Interviewer: The target is antibiotic biosynthesis monooxygenase from Pseudomonadota: MIFAEMDYPESYSDFHNELKMHLSGYFQRLESGLQGDSWFWIHEQEGKVAIDTFTSMKHQVKAPSSGPHVQKVIQVLQARYKVKVYAEPLPEGHEAHQA

The starting antibody Fv, numbered sequentially along each chain, is: VH: EVQLVESGGGLVQPGGSLRLSCAASGFTLSNYEMNWVRQAPGKGLEWVGEIQNIVGKITTHYAESVKGRFTISRDDSKNSLYLQMNSLKTEDTAVYYCARGPSLGVVPYEERDYRAPWGQGTTVTVSS VL: DIVMTQTPLSLSVTPGQPASISCKSSQSLPSYYVGGELNWVLQKPGQSPQRLIYEVSNRDSGVPDRFSGSGSGTDFTLKISRVEAEDVGVYYCMQGYKGKTFGQGTKLEIK

Predicted structure:
Amino acid sequence: MIFAEMDYPESYSDFHNELKMHLSGYFQRLESGLQGDSWFWIHEQEGKVAIDTFTSMKHQVKAPSSGPHVQKVIQVLQARYKVKVYAEPLPEGHEAHQA
Amino acid sequence: EVQLVESGGGLVQPGGSLRLSCAASGFTLSNYEMNWVRQAPGKGLEWVGEIQNIVGKITTHYAESVKGRFTISRDDSKNSLYLQMNSLKTEDTAVYYCARGPSLGVVPYEERDYRAPWGQGTTVTVSS
Amino acid sequence: DIVMTQTPLSLSVTPGQPASISCKSSQSLPSYYVGGELNWVLQKPGQSPQRLIYEVSNRDSGVPDRFSGSGSGTDFTLKISRVEAEDVGVYYCMQGYKGKTFGQGTKLEIK
């Protein structure tokens, strides 16, 4: 499910390191990569939250279901960045493939 | 109605201490970034510092002119913001305002409260 | 620190005429940062400051549409299409990207 989409004019490849630095200040279990697309995996007790560009030119917040871990990720993003939070999460089809 | 009311200003000698308060009503203070801004007599606005709570991590940032001397805190049970001022200097003489910054809560973009109220200010005079 | 430079520092305007205030930042202000782009604040005589415009061009509630903001990067402008007597006061630009920094202020007076 897609819960939010970030709103920035830069390309996601130029934005990747800025986002990485900010997320690193709040999440201990963070993985990331930049290979064609930008992606981040945040591991919380409730599950994994993905922030990636596999289905959009801008980073989208993705998880299998809503929960406090998703809200935490969105709150961290909204503290610094323009984020469009969907009132109703969008269904996610077959996802982008992670290595 | 959203309101901010500062208090605690007064006359203090150089090297002294003073604590300012800002009472918030009409909103939950911890859901917003909160700021202190000051204005010396006949001068422009100067940011003093900010406090925010993001996912239980409380952070503060200060202007270089006050770092190490001023401390921002809050009491959520009283919905109040504080500015502890130590080692006061004559250049700290100003009207001090509290001001609400951006919302820190998770809400749809179209439903966010973008209001940025300021208090009426409280006057601090540091004089020998 | 990011230095904000306003021009002019003083403006005397006949009612009904346009006014324009320039604000330049010493560093580029990224558009992705919430509240980090340019804001405009007005302090009317004897009053507390009030924000007029946030994130370059968004008018706060109750701000007349004769006020408009524009710009990007390092160069920003506040325009008043028709100045009214109630517009007198000191206008400040403010960046919120790295700490917060106000411009020196522009005093608007009626001629």
């Amino acid at each position: 499910m897609i819960f939010a989409e970030m709103d920035y004019p830069e390309s996601y490849s130029d934005f990747h390191n800025e986002l990485k630095m900010h997320l690193s200040g709040y999440f201990q279990r963070l993985e990331s990569g930049l290979q064609g697309d930008s992606w981040f995996w945040i591991h919380e007790q409730e599950g994994k939250v993905a922030i990636d560009t596999f289905t959009s030119m801008k980073h989208q917040v993705k998880a299998p279901s809503s929960g406090p871990h998703v809200q935490k990720v969105i709150q961290v993003l909204q503290a610094r960045y323009k984020v469009k939070v969907y009132a109703e999460p969008l269904p996610e089809g077959h996802e982008a493939h992670q290595a | 109605e959203v309101q901010l009311v500062e208090s605690g200003g007064g006359l203090v000698q150089p090297g002294g201490s003073l604590r300012l308060s800002c009472a918030a009503s009409g909103f939950t203070l911890s859901n917003y970034e909160m700021n202190w801004v000051r204005q010396a007599p006949g001068k422009g606005l100067e940011w003093v510092g900010e406090i925010q709570n993001i996912v239980g991590k409380i952070t503060t940032h200060y202007a270089e002119s006050v770092k190490g001397r001023f401390t921002i805190s809050r009491d959520d049970s009283k919905n109040s913001l504080y500015l502890q001022m130590n080692s006061l200097k004559t250049e700290d003489t100003a009207v001090y305002y509290c001001a609400r910054g951006p919302s820190l809560g998770v809400v749809p973009y179209e439903e966010r409260d973008y209001r940025a109220p300021w208090g009426q200010g409280t006057t601090v005079t540091v004089s020998s | 620190d990011i230095v904000m430079t306003q021009t002019p520092l003083s403006l005397s305007v006949t009612p009904g005429q346009p006014a324009s205030i320039s604000c330049k930042s010493s560093q580029s202000l990224p558009s992705y940062y919430v509240g980090g782009e340019l804001n405009w604040v007005l302090q009317k005589p004897g009053q507390s400051p009030q924000r007029l415009i946030y994130e370059v061009s968004n008018r706060d509630s109750g701000v007349p549409d004769r006020f408009s903001g524009s710009g990007s990067g390092t160069d920003f402008t506040l325009k008043i299409s028709r100045v009214e007597a109630e517009d007198v006061g000191v206008y400040y630009c403010m960046q919120g990207y790295k700490g917060k920094t106000f411009g020196q202020g522009t005093k608007l007076e009626i001629k």

Designer: Every structure and binding effect we discuss is computed, not measured.

Interviewer: Would a mutant with heavy L to Q at position 104, light Y to M at 32 and light Y to I at 33 outcompete the start, our template?

Designer: Plausibly not; they are predicted to be evenly matched. In CDR-H3, Q104 loses leucine's contacts with target Q75 and A79. In CDR-L1, M32 gives up tyrosine's hydrogen bond to target E18 but gains a backbone bond to K82, while light I33 adds contacts with target E18 and Y81. Gains may offset losses, and the template stays.

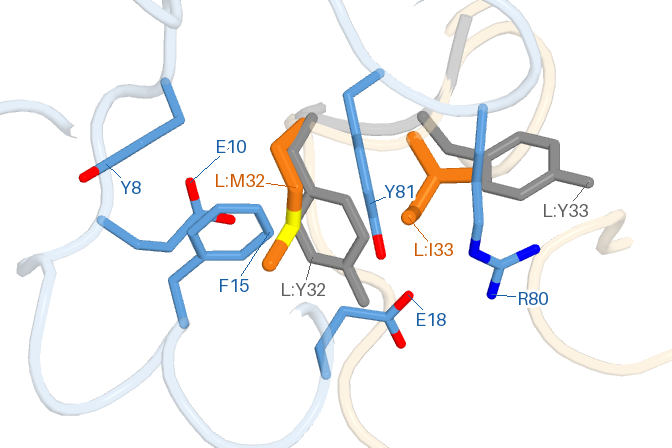
Light Y to M at 32 and Y to I at 33, old side chains gray and new orange, with target F15, E18 and Y81 in blue. In every panel, a dashed line is a polar contact in that particular model; the text follows the consensus of the predictions, so the two can differ.

Interviewer: Is binding preserved with heavy I to M at position 54?

Designer: No, it is predicted to fall sharply. This CDR-H2 isoleucine rests against target Y26, V76 and A79, and the mutant cannot be placed reliably. A longer, more flexible side chain may fit that hydrophobic patch poorly.

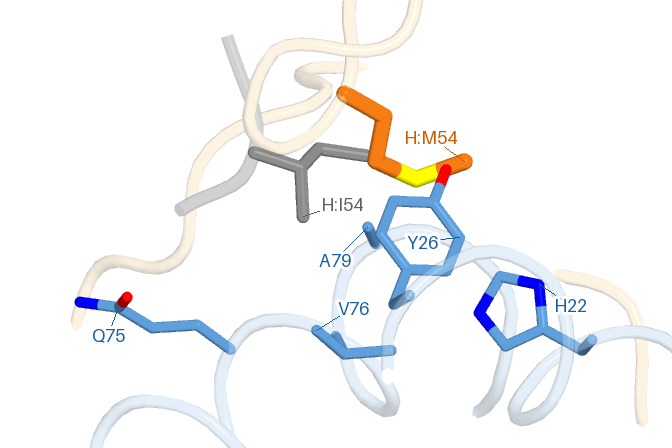
Heavy I to M at 54, with target Y26, V76 and A79.

Interviewer: Is combining heavy N to D at position 31, heavy E to G at 110 and light G to S at 96 an improvement?

Designer: Yes, a predicted improvement, and it becomes the template. None of these residues holds a steady target contact before or after, so the effect may be indirect. The hydrogen bond to target E18 passes from light Y32 to Y33, light S31 gains one to target E10, and heavy L104 loses its bond to target Q75. No single swap can take the credit.

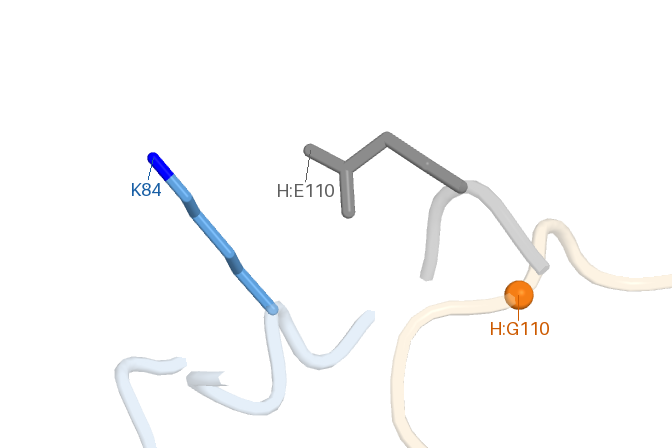
Heavy E to G at 110, with target K84.

Interviewer: Would heavy K to Y at position 57 outcompete the template?

Designer: Plausibly not; the predictions are level. Tyrosine keeps this CDR-H2 position against target Y26 but drops lysine's hydrogen bond to the G25 backbone, suggesting that bond adds little.

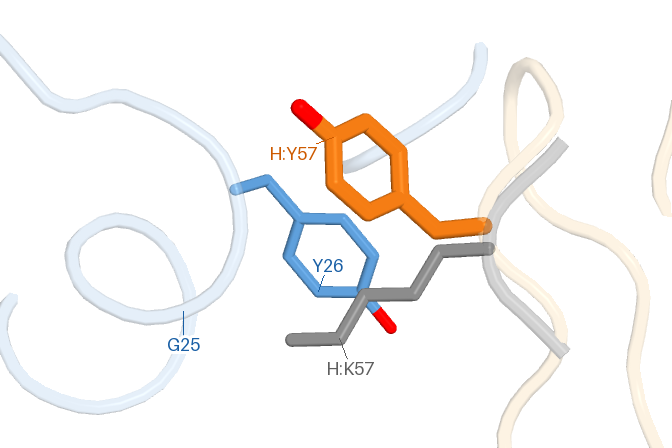
Heavy K to Y at 57, with target G25 and Y26.

Interviewer: Is binding preserved with heavy V to G at position 106?

Designer: Preserved and improved, by prediction, so glycine enters the template. Valine lies against target I74 and Q75, whereas glycine only grazes Q78. Lost contact doesn't explain a gain, though glycine's flexibility might let CDR-H3 settle more comfortably.

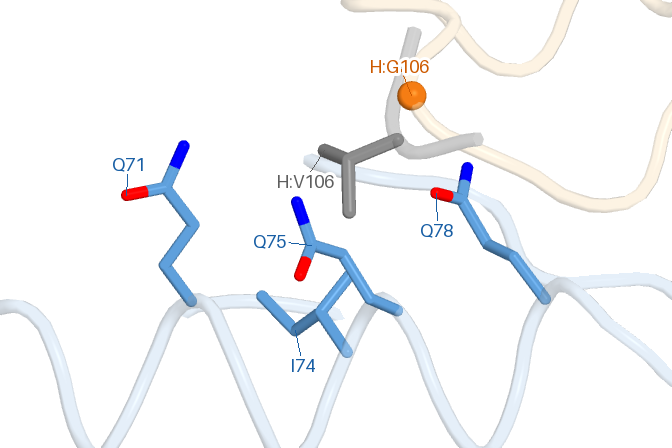
Heavy V to G at 106, with target I74, Q75 and Q78.

Interviewer: Do three heavy swaps, Q to V at position 52, K to Y at 57 and G to V at 106, improve on the template?

Designer: No, they are a predicted step backward. Heavy 52 has no lasting target contact either way, Y57 loses the bond to target G25, and V106 meets target Q75 again. Heavy V55 also leaves target Y26. The blame cannot be divided among the swaps.

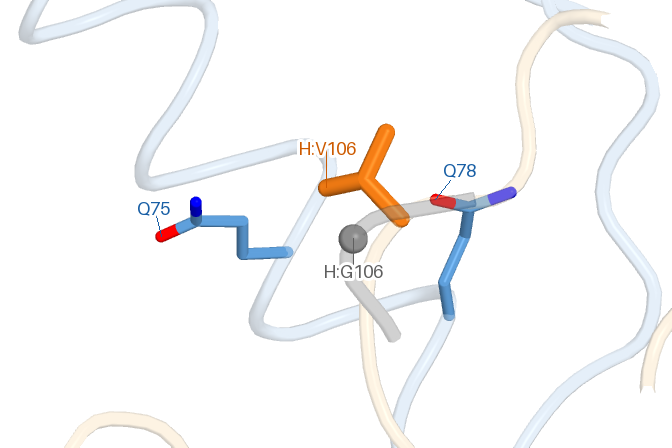
Heavy G to V at 106, with target Q75 and Q78.

Interviewer: Would heavy Q to V at position 52, G to V at 106 and Y to S at 109 outcompete the template?

Designer: Yes, the prediction says they would, and all three carry forward. Heavy 52 and 109 make no steady contact before or after, and V106 just brushes target Q78, as glycine does. Two swaps are shared with the previous mutant, so context seems to matter, but these contacts don't explain the gain.

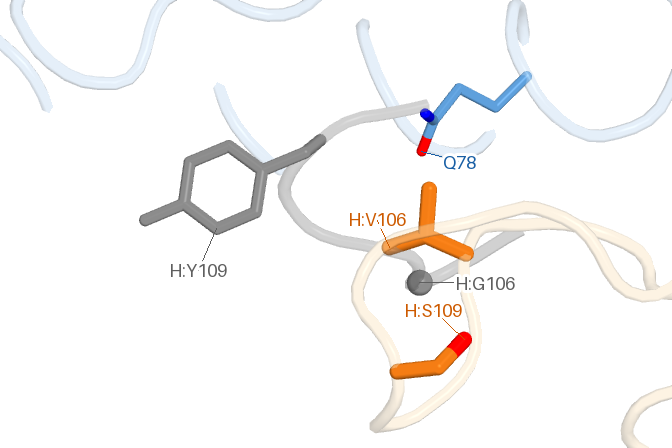
Heavy Y to S at 109 and G to V at 106, with target Q78 and the old binder overlaid on the new pose.

Interviewer: Is binding preserved with light Y to G at position 32?

Designer: No, predicted binding is greatly reduced. The tyrosine sits against target E10, F15, E18 and Y81, while glycine offers only a backbone bond to K82. Light S31 and heavy R112 lose hydrogen bonds too. The ring probably both covers this surface and steadies the surrounding loops.

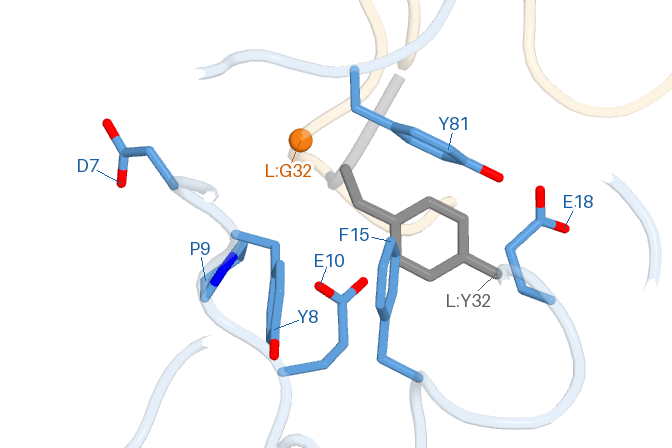
Light Y to G at 32, with target E10, F15, E18 and Y81.

Interviewer: Is heavy I to V at position 54 an improvement?

Designer: No, it is predicted to be roughly equal. Valine still reaches target Y26, V76 and A79, although light S31 and Y33 each shed a hydrogen bond. Set beside methionine, this suggests the patch suits compact, beta-branched side chains.

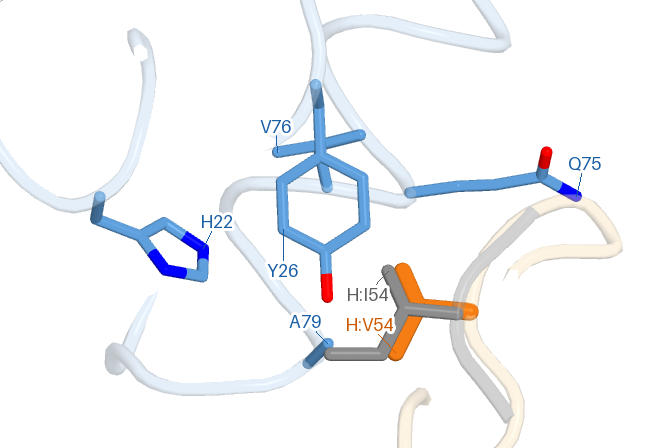
Heavy I to V at 54, with target Y26, V76 and A79.

Interviewer: Would heavy V to L at position 55 outcompete the template?

Designer: Plausibly not; they look evenly matched as modelled. Leucine retains valine's contacts with target K72, Q75 and V76 but misses Y26. That helical surface apparently accepts a slightly larger aliphatic group without rewarding it.

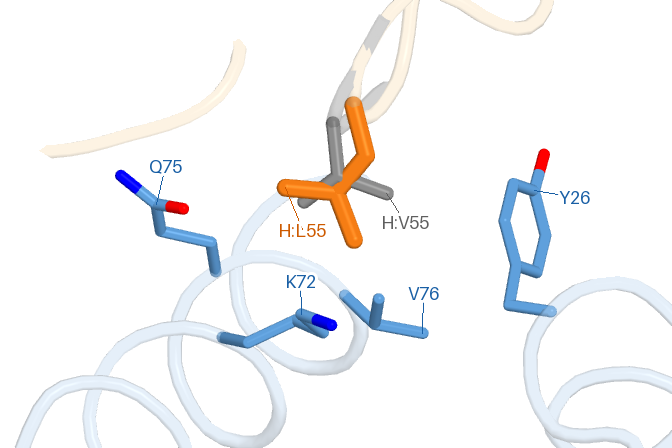
Heavy V to L at 55, with target Y26, K72, Q75 and V76.

Interviewer: Is binding preserved with heavy K to I at position 57?

Designer: Yes, essentially preserved in the prediction, and lysine stays in the template. Like tyrosine, isoleucine leans on target Y26 without bonding to G25, so packing may matter more than charge here. Light S31 also loses its bond to target K82.

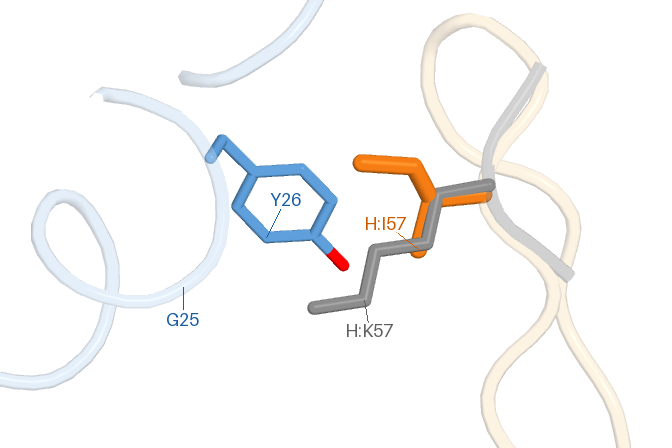
Heavy K to I at 57, with target G25 and Y26.

Interviewer: Does a mutant with heavy L to T at position 104, light S to E at 31 and light V to P at 34 improve on the template?

Designer: No, it is a large predicted step backward. Heavy T104 trades packing and a backbone bond at target A79 for a bond to Q75. Light E31 loses serine's bonds to target E10, perhaps through charge repulsion. Light P34, lacking an amide hydrogen, loses the backbone bond to target R80. Heavy R112 also lets go of target Y81. Any of these could contribute.

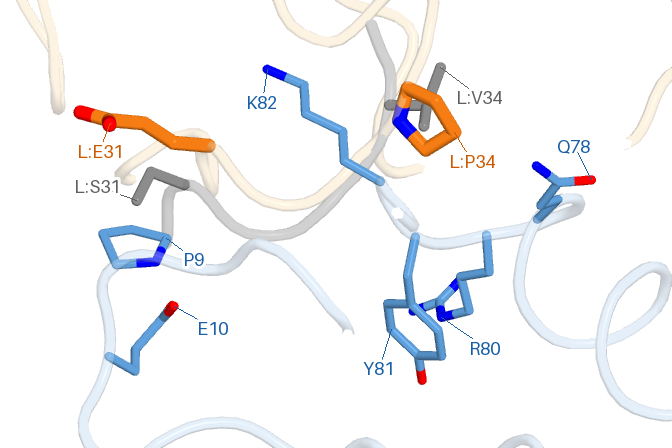
Light V to P at 34 and S to E at 31, with target E10, R80 and K82.

Interviewer: Would heavy V to L at position 106 outcompete the template?

Designer: No, it is expected to lose. Valine skims target Q78, whereas leucine presses on Q75, and light S31 loses its bond to target K82. In each comparison where only one design rests heavy 106 on target Q75, that design fares worse, so loop placement may matter more than size alone.

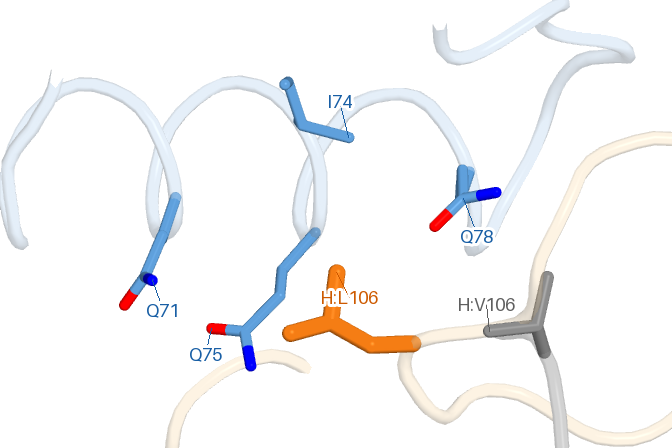
Heavy V to L at 106, with target Q75 and Q78 and the old binder overlaid on the new pose.

Interviewer: Is binding preserved with heavy V to F at position 55, light Y to K at 32 and light Y to W at 33?

Designer: No, predicted binding drops steeply, and no trustworthy complex emerges. In the template, light Y33 hydrogen-bonds to target E18 and R80. Tryptophan lacks its hydroxyl, lysine removes the neighbouring ring, and phenylalanine may crowd target V76, but these explanations are untested individually.

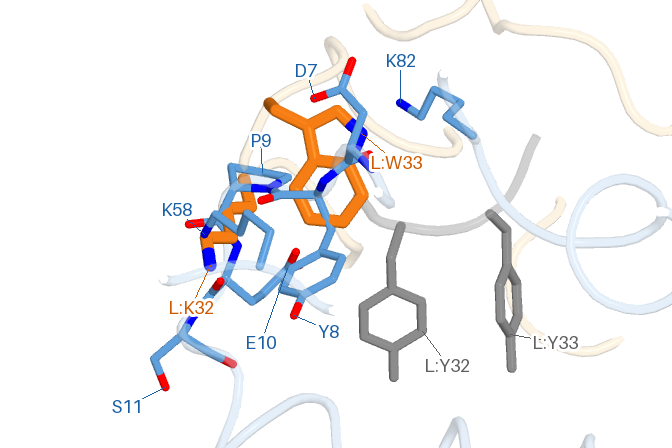
Light Y to K at 32 and Y to W at 33, overlaid on the earlier pose with target Y8, E10 and K82.

Interviewer: Is heavy Y to F at position 114 an improvement?

Designer: No, it computes as roughly equal. This CDR-H3 tyrosine has only a glancing contact with target K82, and phenylalanine has no steady one, so the hydroxyl seems dispensable.

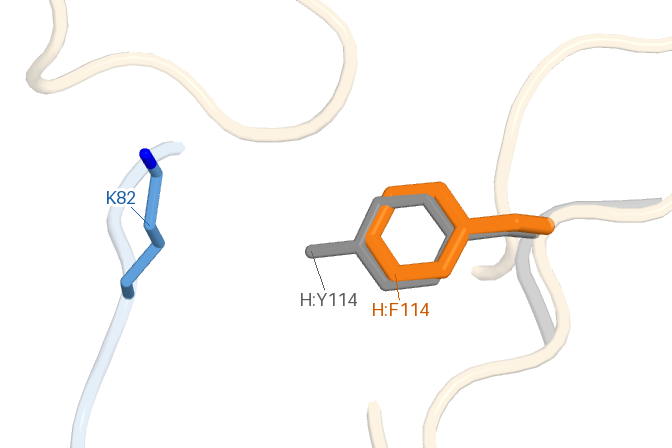
Heavy Y to F at 114, with target K82.

Interviewer: Would heavy R to N at position 112, heavy Y to L at 114 and light S to D at 31 outcompete the template?

Designer: No, this mutant is predicted to lose badly, and its placement is uncertain. Heavy R112 hydrogen-bonds to the target backbone at Q78 and Y81, which asparagine may be too short to reach. Aspartate could repel target E10, and losing the ring at heavy 114 may also count.

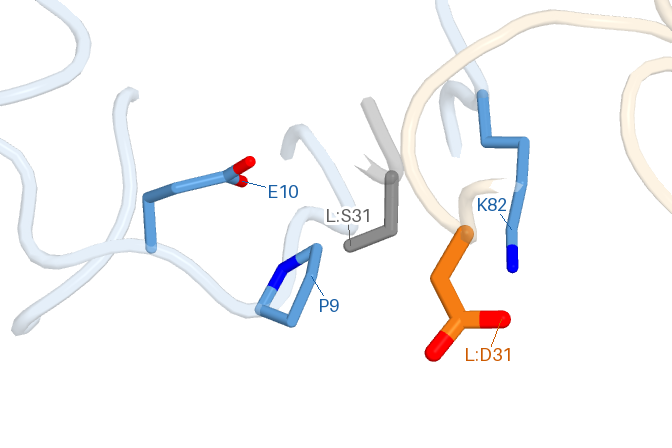
Light S to D at 31, with target P9, E10 and K82.

Interviewer: Is binding preserved with heavy R to S at position 112, light P to F at 30 and light Y to K at 32?

Designer: No, it is much reduced in the prediction, with no dependable structure to inspect. The swaps remove both arginine's reach and tyrosine's broad packing surface. Light P30 hardly meets target E10, but its rigidity may help shape CDR-L1.

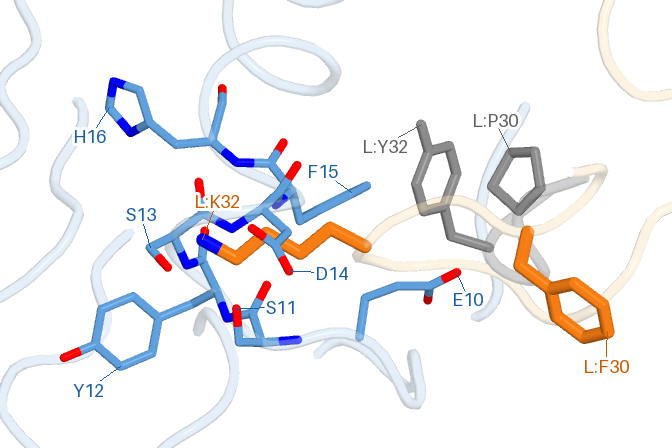
Light Y to K at 32 and P to F at 30, overlaid on the earlier pose with target E10, Y12 and F15.

Interviewer: Is combining heavy T to D at position 59, light Y to F at 33 and light V to W at 34 an improvement?

Designer: No, it is a major predicted setback, and the new contacts are unresolved. Heavy T59 in CDR-H2 only skirts target Y26. Phenylalanine cannot supply tyrosine's hydroxyl near target E18, and tryptophan may be too bulky for valine's place along target R80, Y81 and K82.

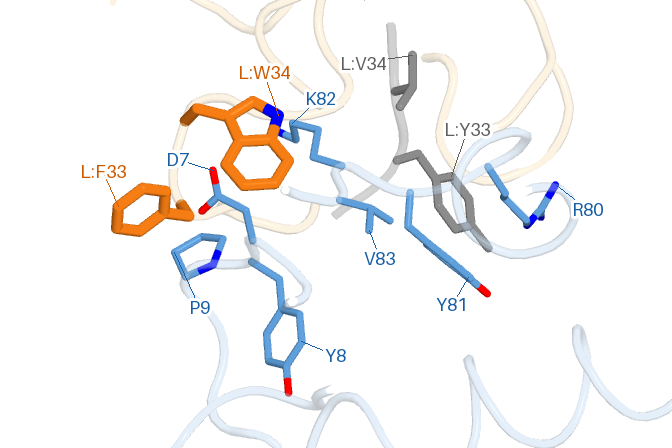
Light V to W at 34 and Y to F at 33, overlaid on the earlier pose with target R80, Y81 and K82.

Interviewer: Which design comes out best?

Designer: The template carrying heavy N to D at 31, Q to V at 52, Y to S at 109 and E to G at 110, plus light G to S at 96. Heavy 106 is back to its original valine. It is predicted to bind far better than the start, with a confidently modelled interface: VH: EVQLVESGGGLVQPGGSLRLSCAASGFTLSDYEMNWVRQAPGKGLEWVGEIVNIVGKITTHYAESVKGRFTISRDDSKNSLYLQMNSLKTEDTAVYYCARGPSLGVVPSGERDYRAPWGQGTTVTVSS VL: DIVMTQTPLSLSVTPGQPASISCKSSQSLPSYYVGGELNWVLQKPGQSPQRLIYEVSNRDSGVPDRFSGSGSGTDFTLKISRVEAEDVGVYYCMQSYKGKTFGQGTKLEIK

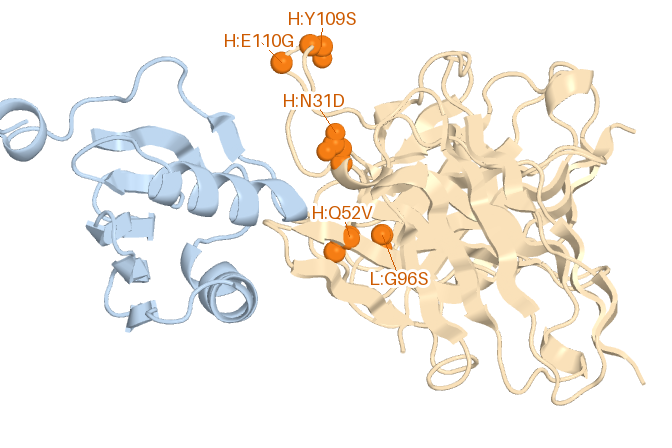
The final complex, target pale blue and binder pale orange, with side chains that differ from the start as orange spheres.

Interviewer: What does this target want from a binder?

Designer: The predictions favor a CDR-L1 with small, polar S31 beside target E10, aromatic Y32 against target F15 and Y81, Y33 bonding to target E18 and R80, and V34 pairing with the target backbone at R80. Light E55 adds a salt bridge to target K82.

On the heavy chain, they favor a beta-branched hydrophobic residue at 54 and a modest aliphatic one at 55 against the target helices, while 57 tolerates varied side chains that cover target Y26. Heavy L104 holds target A79, and the long heavy R112 reaches the target backbone.

They disfavor methionine at heavy 54, leucine at heavy 106 and glycine at light 32. Acidic residues at light 31, proline or tryptophan at light 34 and shorter residues at heavy 112 look risky, though that evidence comes only from combined swaps. The predicted gains come from keeping the core contact residues and varying those around them.